The target was integration host factor subunit alpha from Caulobacter vibrioides.

Target sequence: MKGATLTRADLCEAVHEEVGLTRQDCAGLVERTLDLVAEALEQGETVKLSGFGVFQVRAKRARMGRNPKTGEPAEIEPRRVIGFRASQVMKARIDRALGG

Starting nanobody, numbered sequentially rather than by an antibody scheme: QVQLVESGGGLVQAGGSLRLSCAASGRIYSILRMAWFRQAPGKEREFVAAVLIGGSTNYADSVKGRFTISRDNAKNTVFLQMNSLKPEDTAVYYCAALIVVREGGTRIFSKYWGQGTQVTVSS

Co-folded model of the target and the binder:
Amino acid sequence: MKGATLTRADLCEAVHEEVGLTRQDCAGLVERTLDLVAEALEQGETVKLSGFGVFQVRAKRARMGRNPKTGEPAEIEPRRVIGFRASQVMKARIDRALGG
Amino acid sequence: QVQLVESGGGLVQAGGSLRLSCAASGRIYSILRMAWFRQAPGKEREFVAAVLIGGSTNYADSVKGRFTISRDNAKNTVFLQMNSLKPEDTAVYYCAALIVVREGGTRIFSKYWGQGTQVTVSS
């Protein structure tokens, strides 16, 4: 199937169909929800969506690499990544759907 | 922790009016959506009305023009003004909300439900 990726537009359409909001109000609700999640992550805070999962910002540890110009060992600067961890409810749903 | 408490239900004659209230209490960081649902005996729970954080409102077709939802952000309270009531409006009315709670360095998004308030419309 083409387009196996769920998009923001797909979410807005699903919300529109389920709750009867106009497509514009659905798009606004989805956008504001995502903005609130982003705002929390920008501040270094964790976001938990109950029954779904947890988003968190983590620093990757510094590690040793090699200076490409000199070939000498050099420390690679730490960077930030965003992690996601599914809730137990979500894991159970996936297990049931995919046969475990 | 967070609780939703409905009030204002009761018995009213057809054509009458009632005003329902739902107060959210506890440590609340933000309320994204407050809504009313209703459930008549033997039927599935159905959507009635909602108000979003930005103030937009939405209504089920069966109540448009008769019901008005409004929100007092200072009191974390939502109201449902029900006018021109009909016997088919008889149901238990439930308040629901999508609420953000902040605990330490975590923002927690959850749905909450009240226990419901009975509305009975006699002919």

The structures and binding outcomes here are all predictions, with no measurements behind them.

Once the first design adopted F109T, the binder was predicted to bind the target far more loosely. F109, in CDR3, had rested against a hydrophobic patch formed by the target's L36, V37, V47 and L49, while its backbone hydrogen-bonded to K48 and S50. With threonine, the binder could not be placed reliably. A small, polar side chain probably left too much of that patch uncovered, and F109 stayed.

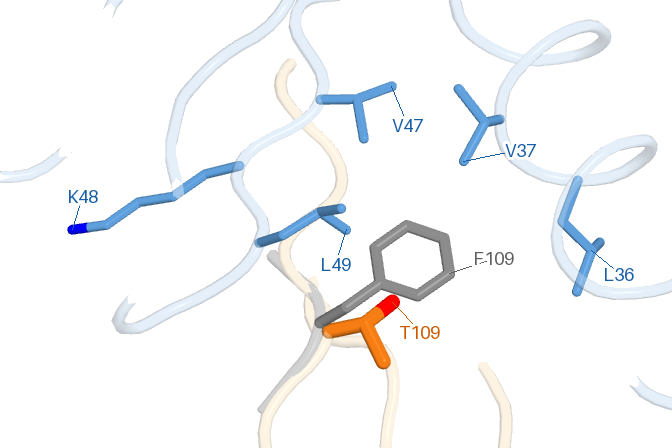
F109T laid onto the earlier design's pose, with the old side chain gray, the new one orange, and target L36, V37, V47, K48 and L49 blue. Dashes in these pictures mark polar contacts in a single prediction; only those that persist from model to model count as bonds in the text.

With R107W, also in CDR3, the binder's modelled hold on the target tightened. The arginine had formed salt bridges with target E39 and E45, hydrogen-bonded to Q43 and touched A40. Tryptophan instead lay across E39, A40 and E45, hydrogen-bonded to E45, and preserved the backbone pairing with T46 and K48. Elsewhere, binder S56 and R102 gained hydrogen bonds to target D25 and Q43, respectively. The broad ring and the new bonds apparently outweighed the lost salt bridges, and R107W was carried forward.

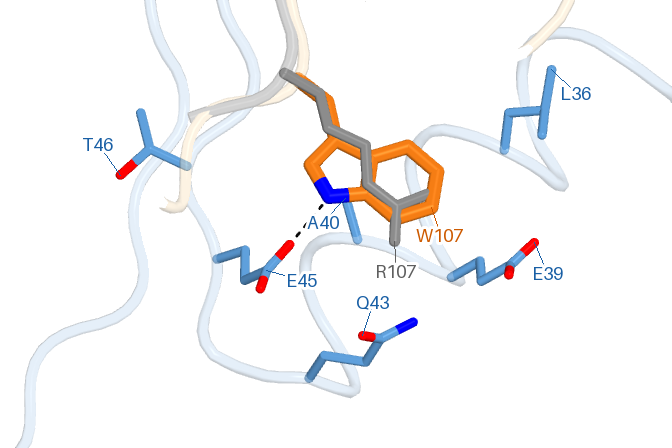
R107W beside target L36, E39, A40, Q43, E45 and T46.

The next design carried Y29H in CDR1; its predicted affinity about matched the best design so far. The binder's tyrosine had hydrogen-bonded to target E39, whereas histidine only grazed L36. That hydrogen bond seemed to be worth little, perhaps because water could replace it. Y29 was retained.

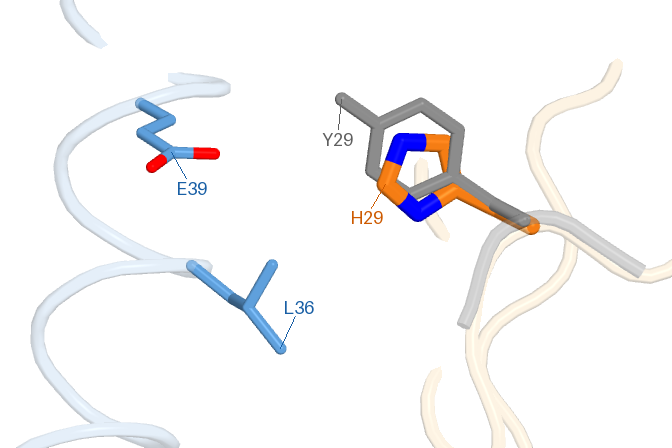
Y29H with target L36 and E39.

When N58M went into CDR2, computed affinity for the target fell. Asparagine had leaned on target L21, and methionine extended that contact to V19 and G20 in the same loop. Meanwhile, target D25 lost its packing against binder L52 and met S56 instead. The longer side chain may have nudged CDR2 into a poorer fit despite touching more residues, and it was dropped.

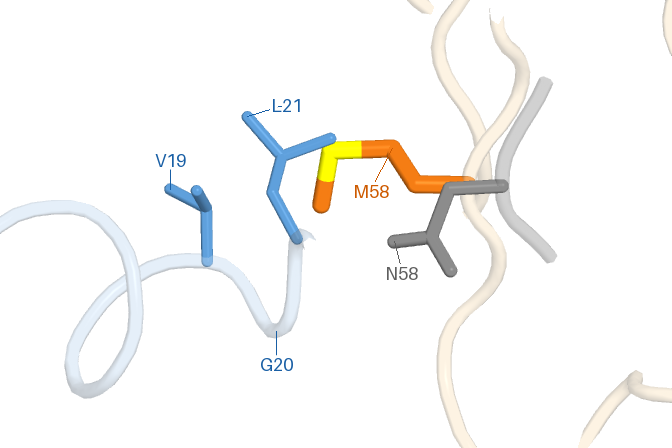
N58M against target V19, G20 and L21.

Once G105S was in place, the binder was expected to bind much as before. This CDR3 glycine had made a main-chain hydrogen bond with the backbone of target T46, and serine made the same one. The bond needed no particular side chain, which probably explained the indifference. Glycine remained.

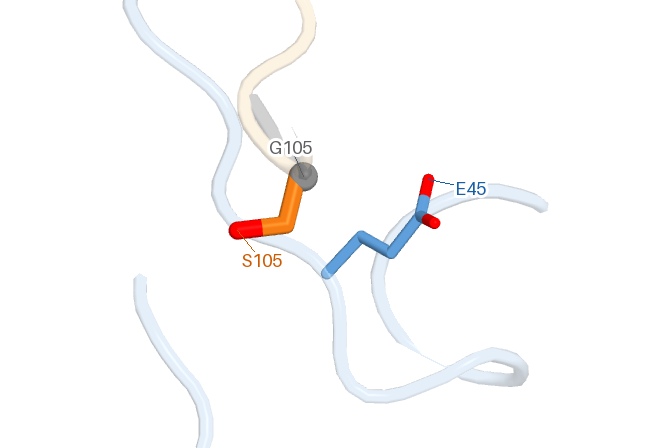
G105S near target E45.

With F109L, the predicted hold on the target loosened sharply. In the best design so far, the binder's phenylalanine reached target T33, L36 and V37 on the helix and V47 and L49 on the strand. The leucine design had no dependable binding geometry. Hydrophobicity alone thus seemed insufficient, and spanning helix and strand probably called for the larger, flat ring. The mutation was discarded.

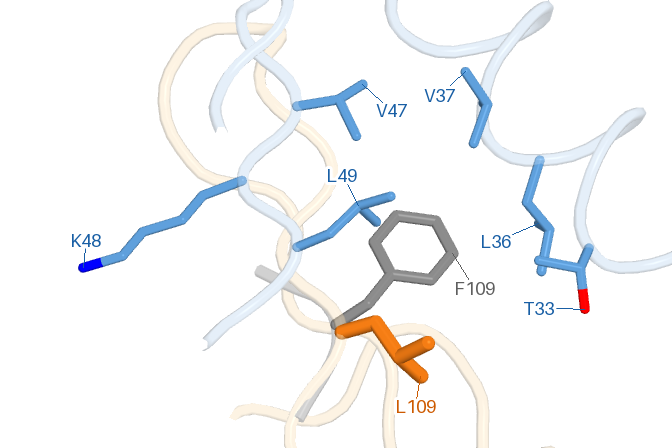
F109L overlaid on the earlier design's pose, among target T33, L36, V37, V47, K48 and L49.

Another design placed R102H in CDR3; computed affinity dropped far below that of the best design so far. Arginine had supplied a salt bridge to target E45 and a hydrogen bond to Q43, and with histidine the arrangement of the complex became uncertain. Being shorter and mostly uncharged at neutral pH, histidine was presumably a poor stand-in for both interactions. R102 was kept.

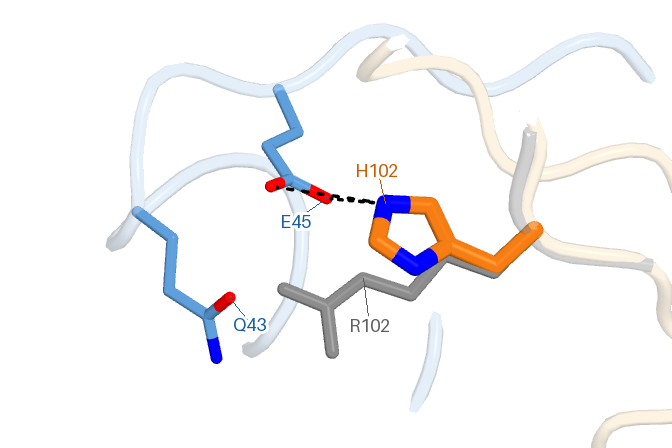
R102H with target Q43 and E45.

When W107L was put into the binder, predicted affinity fell steeply. The tryptophan had covered target E39, A40 and E45 and hydrogen-bonded to E45, while leucine gave no convincing complex. Leucine offers less surface and no side-chain hydrogen-bond donor, and either shortfall could have mattered on this acidic stretch. W107 stayed.

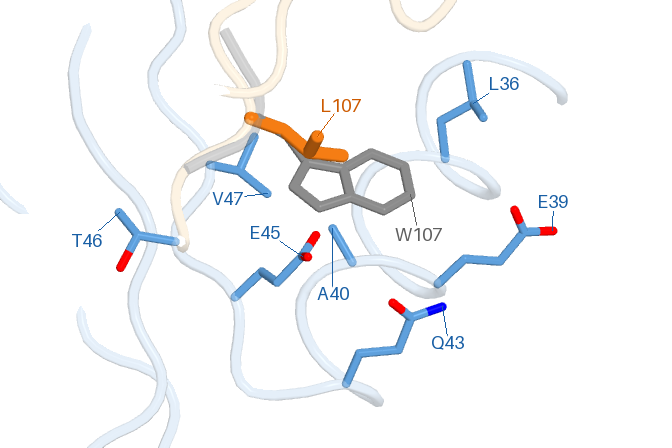
W107L among target L36, E39, A40, Q43, E45, T46 and V47.

Once W107K was introduced, the binder was modelled as binding far more loosely. The ring's contacts with target E39, A40 and E45 gave way to no well-defined interface. Since arginine had supported a complex from this position, positive charge alone was apparently not enough. Lysine lacks the flat, hydrogen-bonding group that arginine and tryptophan both carry, which may have been the difference. It was set aside.

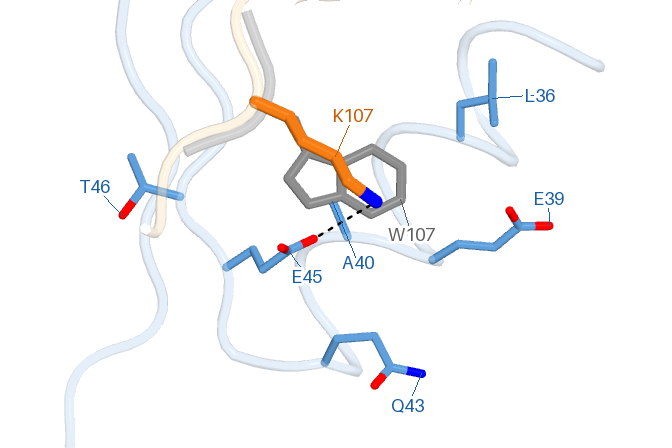
W107K beside target L36, E39, A40, Q43, E45 and T46.

With W107Y, the computed grip on the target weakened greatly. Although tyrosine is aromatic and can donate a hydrogen bond, no trustworthy placement of the binder emerged. Its single ring and differently positioned donor may have been unable to cover target E39 and A40 while also reaching E45. The site seemed sensitive to exact shape, and tryptophan was retained.

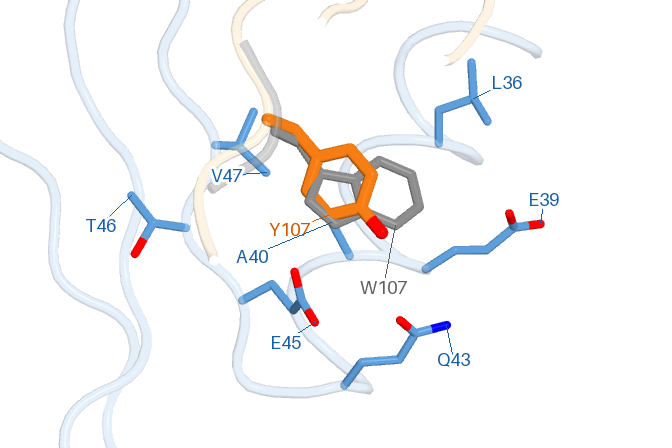
W107Y with target L36, E39, A40, Q43, E45, T46 and V47.

The following design had L32V in CDR1; predicted affinity decreased drastically relative to the best design so far. The binder's leucine had sat against target L36, part of the patch also used by binder F109. With valine, the binding mode was unresolved. Valine is a carbon shorter and branches next to the backbone, so it may have fallen short of the helix or distorted CDR1. Leucine stayed.

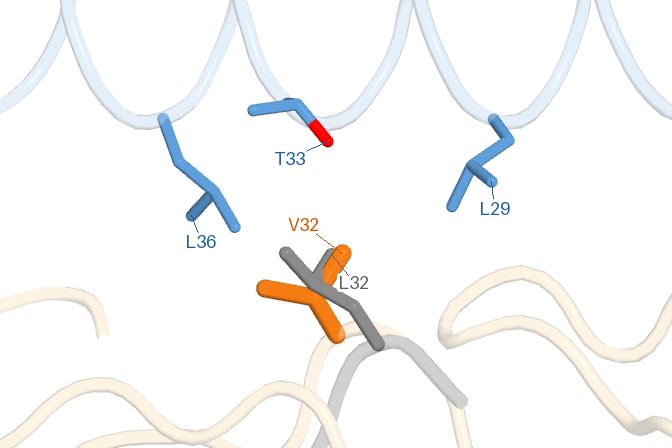
L32V facing target L29, T33 and L36.

When I53E went into CDR2, predicted affinity for the target rose. Isoleucine had simply rested against target R32, whereas glutamate formed a salt bridge with it. Giving that helix arginine an oppositely charged partner was the likely source of the gain. I53E joined R107W in the best design so far.

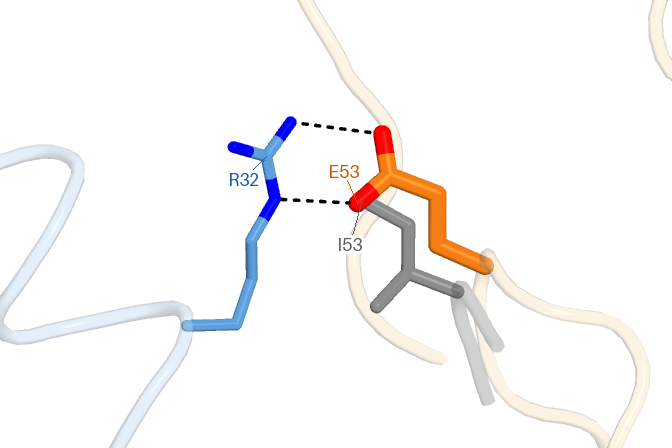
I53E next to target R32.

Once R33M was made in CDR1, the binder was predicted to bind more tightly. Its arginine had contacted target V19 and L21 and hydrogen-bonded to the V19 backbone, while methionine only brushed target L21 and L29. However, binder L32 gained contacts with target R32 and T33, and binder N58 gained a hydrogen bond to the backbone of target G20. Removing a bulky charge from beside hydrophobic residues may have let the surrounding loops settle better. R33M was carried forward.

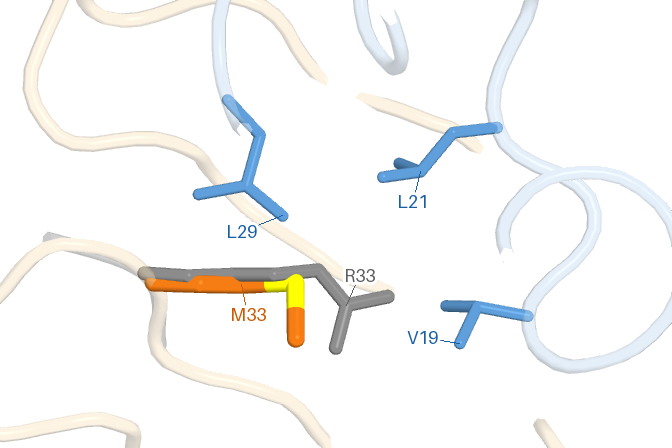
R33M with target V19, L21 and L29.

With S110N in CDR3, the modelled hold on the target was essentially unchanged. Serine's hydrogen bond to target S50 became a packing contact, and binder I108 lost its contact with target K48. Neither original interaction appeared decisive, though the new packing may have offered some compensation. S110 remained.

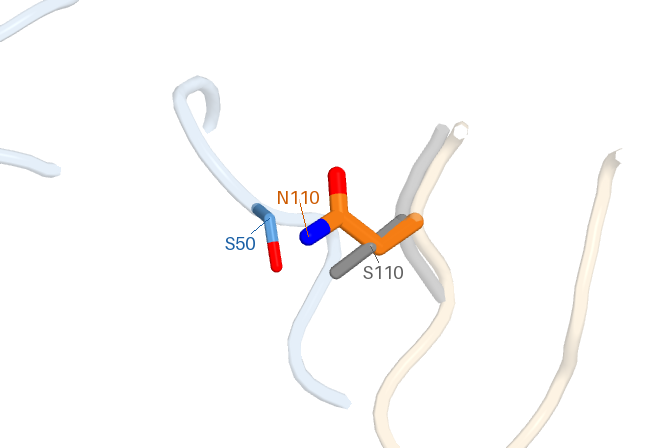
S110N beside target S50.

The next design carried F109V; computed affinity was lower than in the best design so far. Valine preserved the backbone hydrogen bonds to target K48 and S50 and still touched L49, but no longer reached T33, L36, V37 or V47. Binder Y29 also lost its bond to target E39, binder L32 parted from target T33, and binder N58 switched its hydrogen bond from target G20 to D25. Backbone pairing apparently could not make up for the missing ring, so F109 stayed. The penalty was milder than with threonine or leucine, possibly because I53E and R33M now helped hold the complex together.

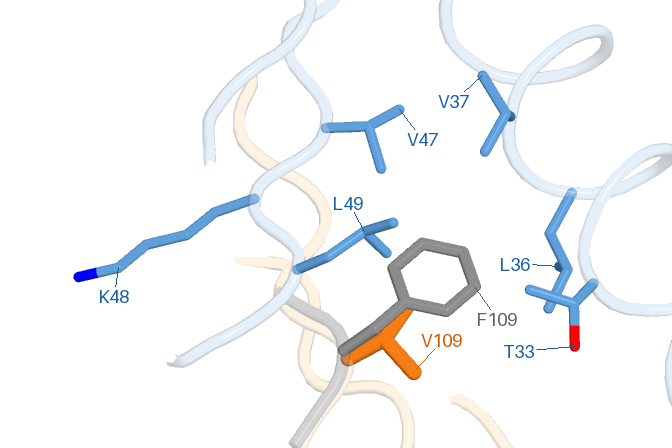
F109V among target T33, L36, V37, V47, K48 and L49.

When N58G was put into the binder, expected affinity rose. Asparagine had hydrogen-bonded to the backbone of target G20 and lain against L21, and glycine scarcely reached either. In exchange, binder L52 gained contact with target L29, and binder S56 packed against target D25. Taken with the earlier methionine result, this suggested that less bulk at position 58, or a more flexible backbone, let CDR2 sit better against the helix. N58G was kept.

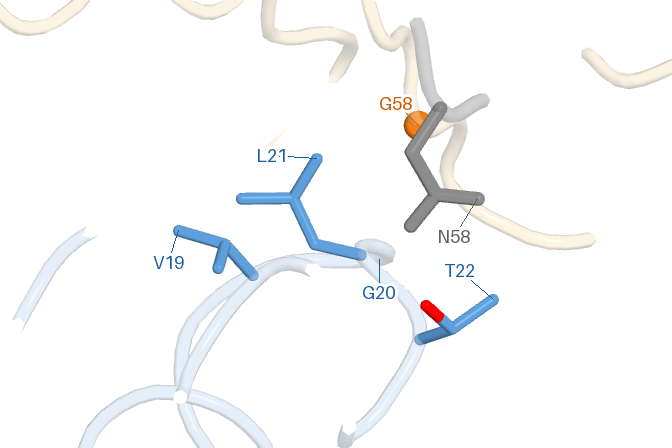
N58G alongside target V19, G20, L21 and T22.

Once V101L was introduced into CDR3, the binder was predicted to bind about as before. Neither valine nor leucine made any persistent contact with the target, so the extra carbon presumably had nothing to act on. V101 was left in place.

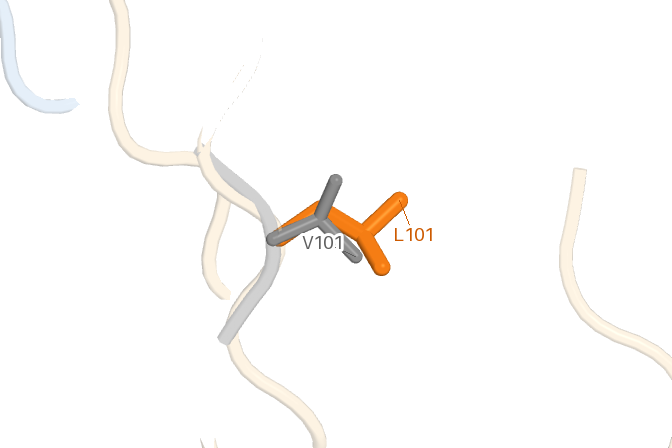
V101L, with no target residue near enough to be drawn.

With L52F in CDR2, the binder's computed hold loosened. Phenylalanine met the same target residues as leucine, namely L21, D25 and L29. Framework residue F47 of the binder gained a contact with target L21, while binder S56 lost its packing against D25. The larger ring may have crowded a site that leucine already filled, although the contacts alone did not settle the cause. L52 was retained.

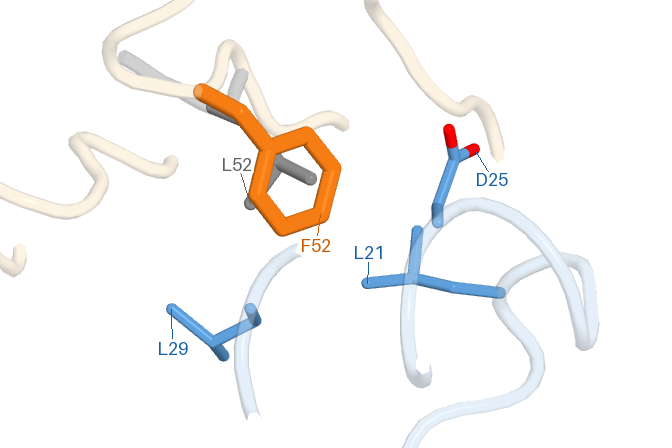
L52F against target L21, D25 and L29.

The best design overall combined R33M, I53E, N58G and R107W. It had a confidently modelled interface and was predicted to bind far better than the starting nanobody.

Final sequence: QVQLVESGGGLVQAGGSLRLSCAASGRIYSILMMAWFRQAPGKEREFVAAVLEGGSTGYADSVKGRFTISRDNAKNTVFLQMNSLKPEDTAVYYCAALIVVREGGTWIFSKYWGQGTQVTVSS

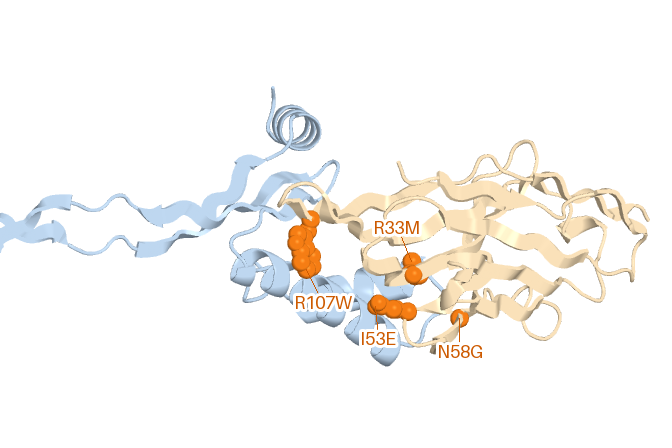
The whole final complex, with the target pale blue, the binder pale orange, and the side chains that differ from the start as orange spheres.

Above all, the predictions favored a CDR3 that paired its backbone with target T46, K48 and S50 through binder positions 105, 107 and 109, supported by three particular side chains. Position 109 wanted phenylalanine, spanning the largely hydrophobic patch of target T33, L36, V37, V47 and L49. Position 107 did best with tryptophan, lying over target E39, A40 and E45, with arginine a workable second. Position 102 wanted arginine, which engaged target Q43 and E45. From CDR1, leucine at 32 appeared just as important, set against target L36.

Toward the other end of the target helix and its adjoining loop, the predictions favored glutamate at binder position 53 opposite target R32, and leucine at 52 against target L21, D25 and L29. They also preferred uncharged methionine at 33 and glycine at 58, both of which touched the target only lightly while neighboring binder residues gained contacts. The substitutions tried at binder positions 29, 101, 105 and 110 made little difference.

What the predictions argued against was a smaller side chain at 109 or 32, histidine at 102, leucine, lysine or tyrosine at 107, and added bulk at 52 or 58.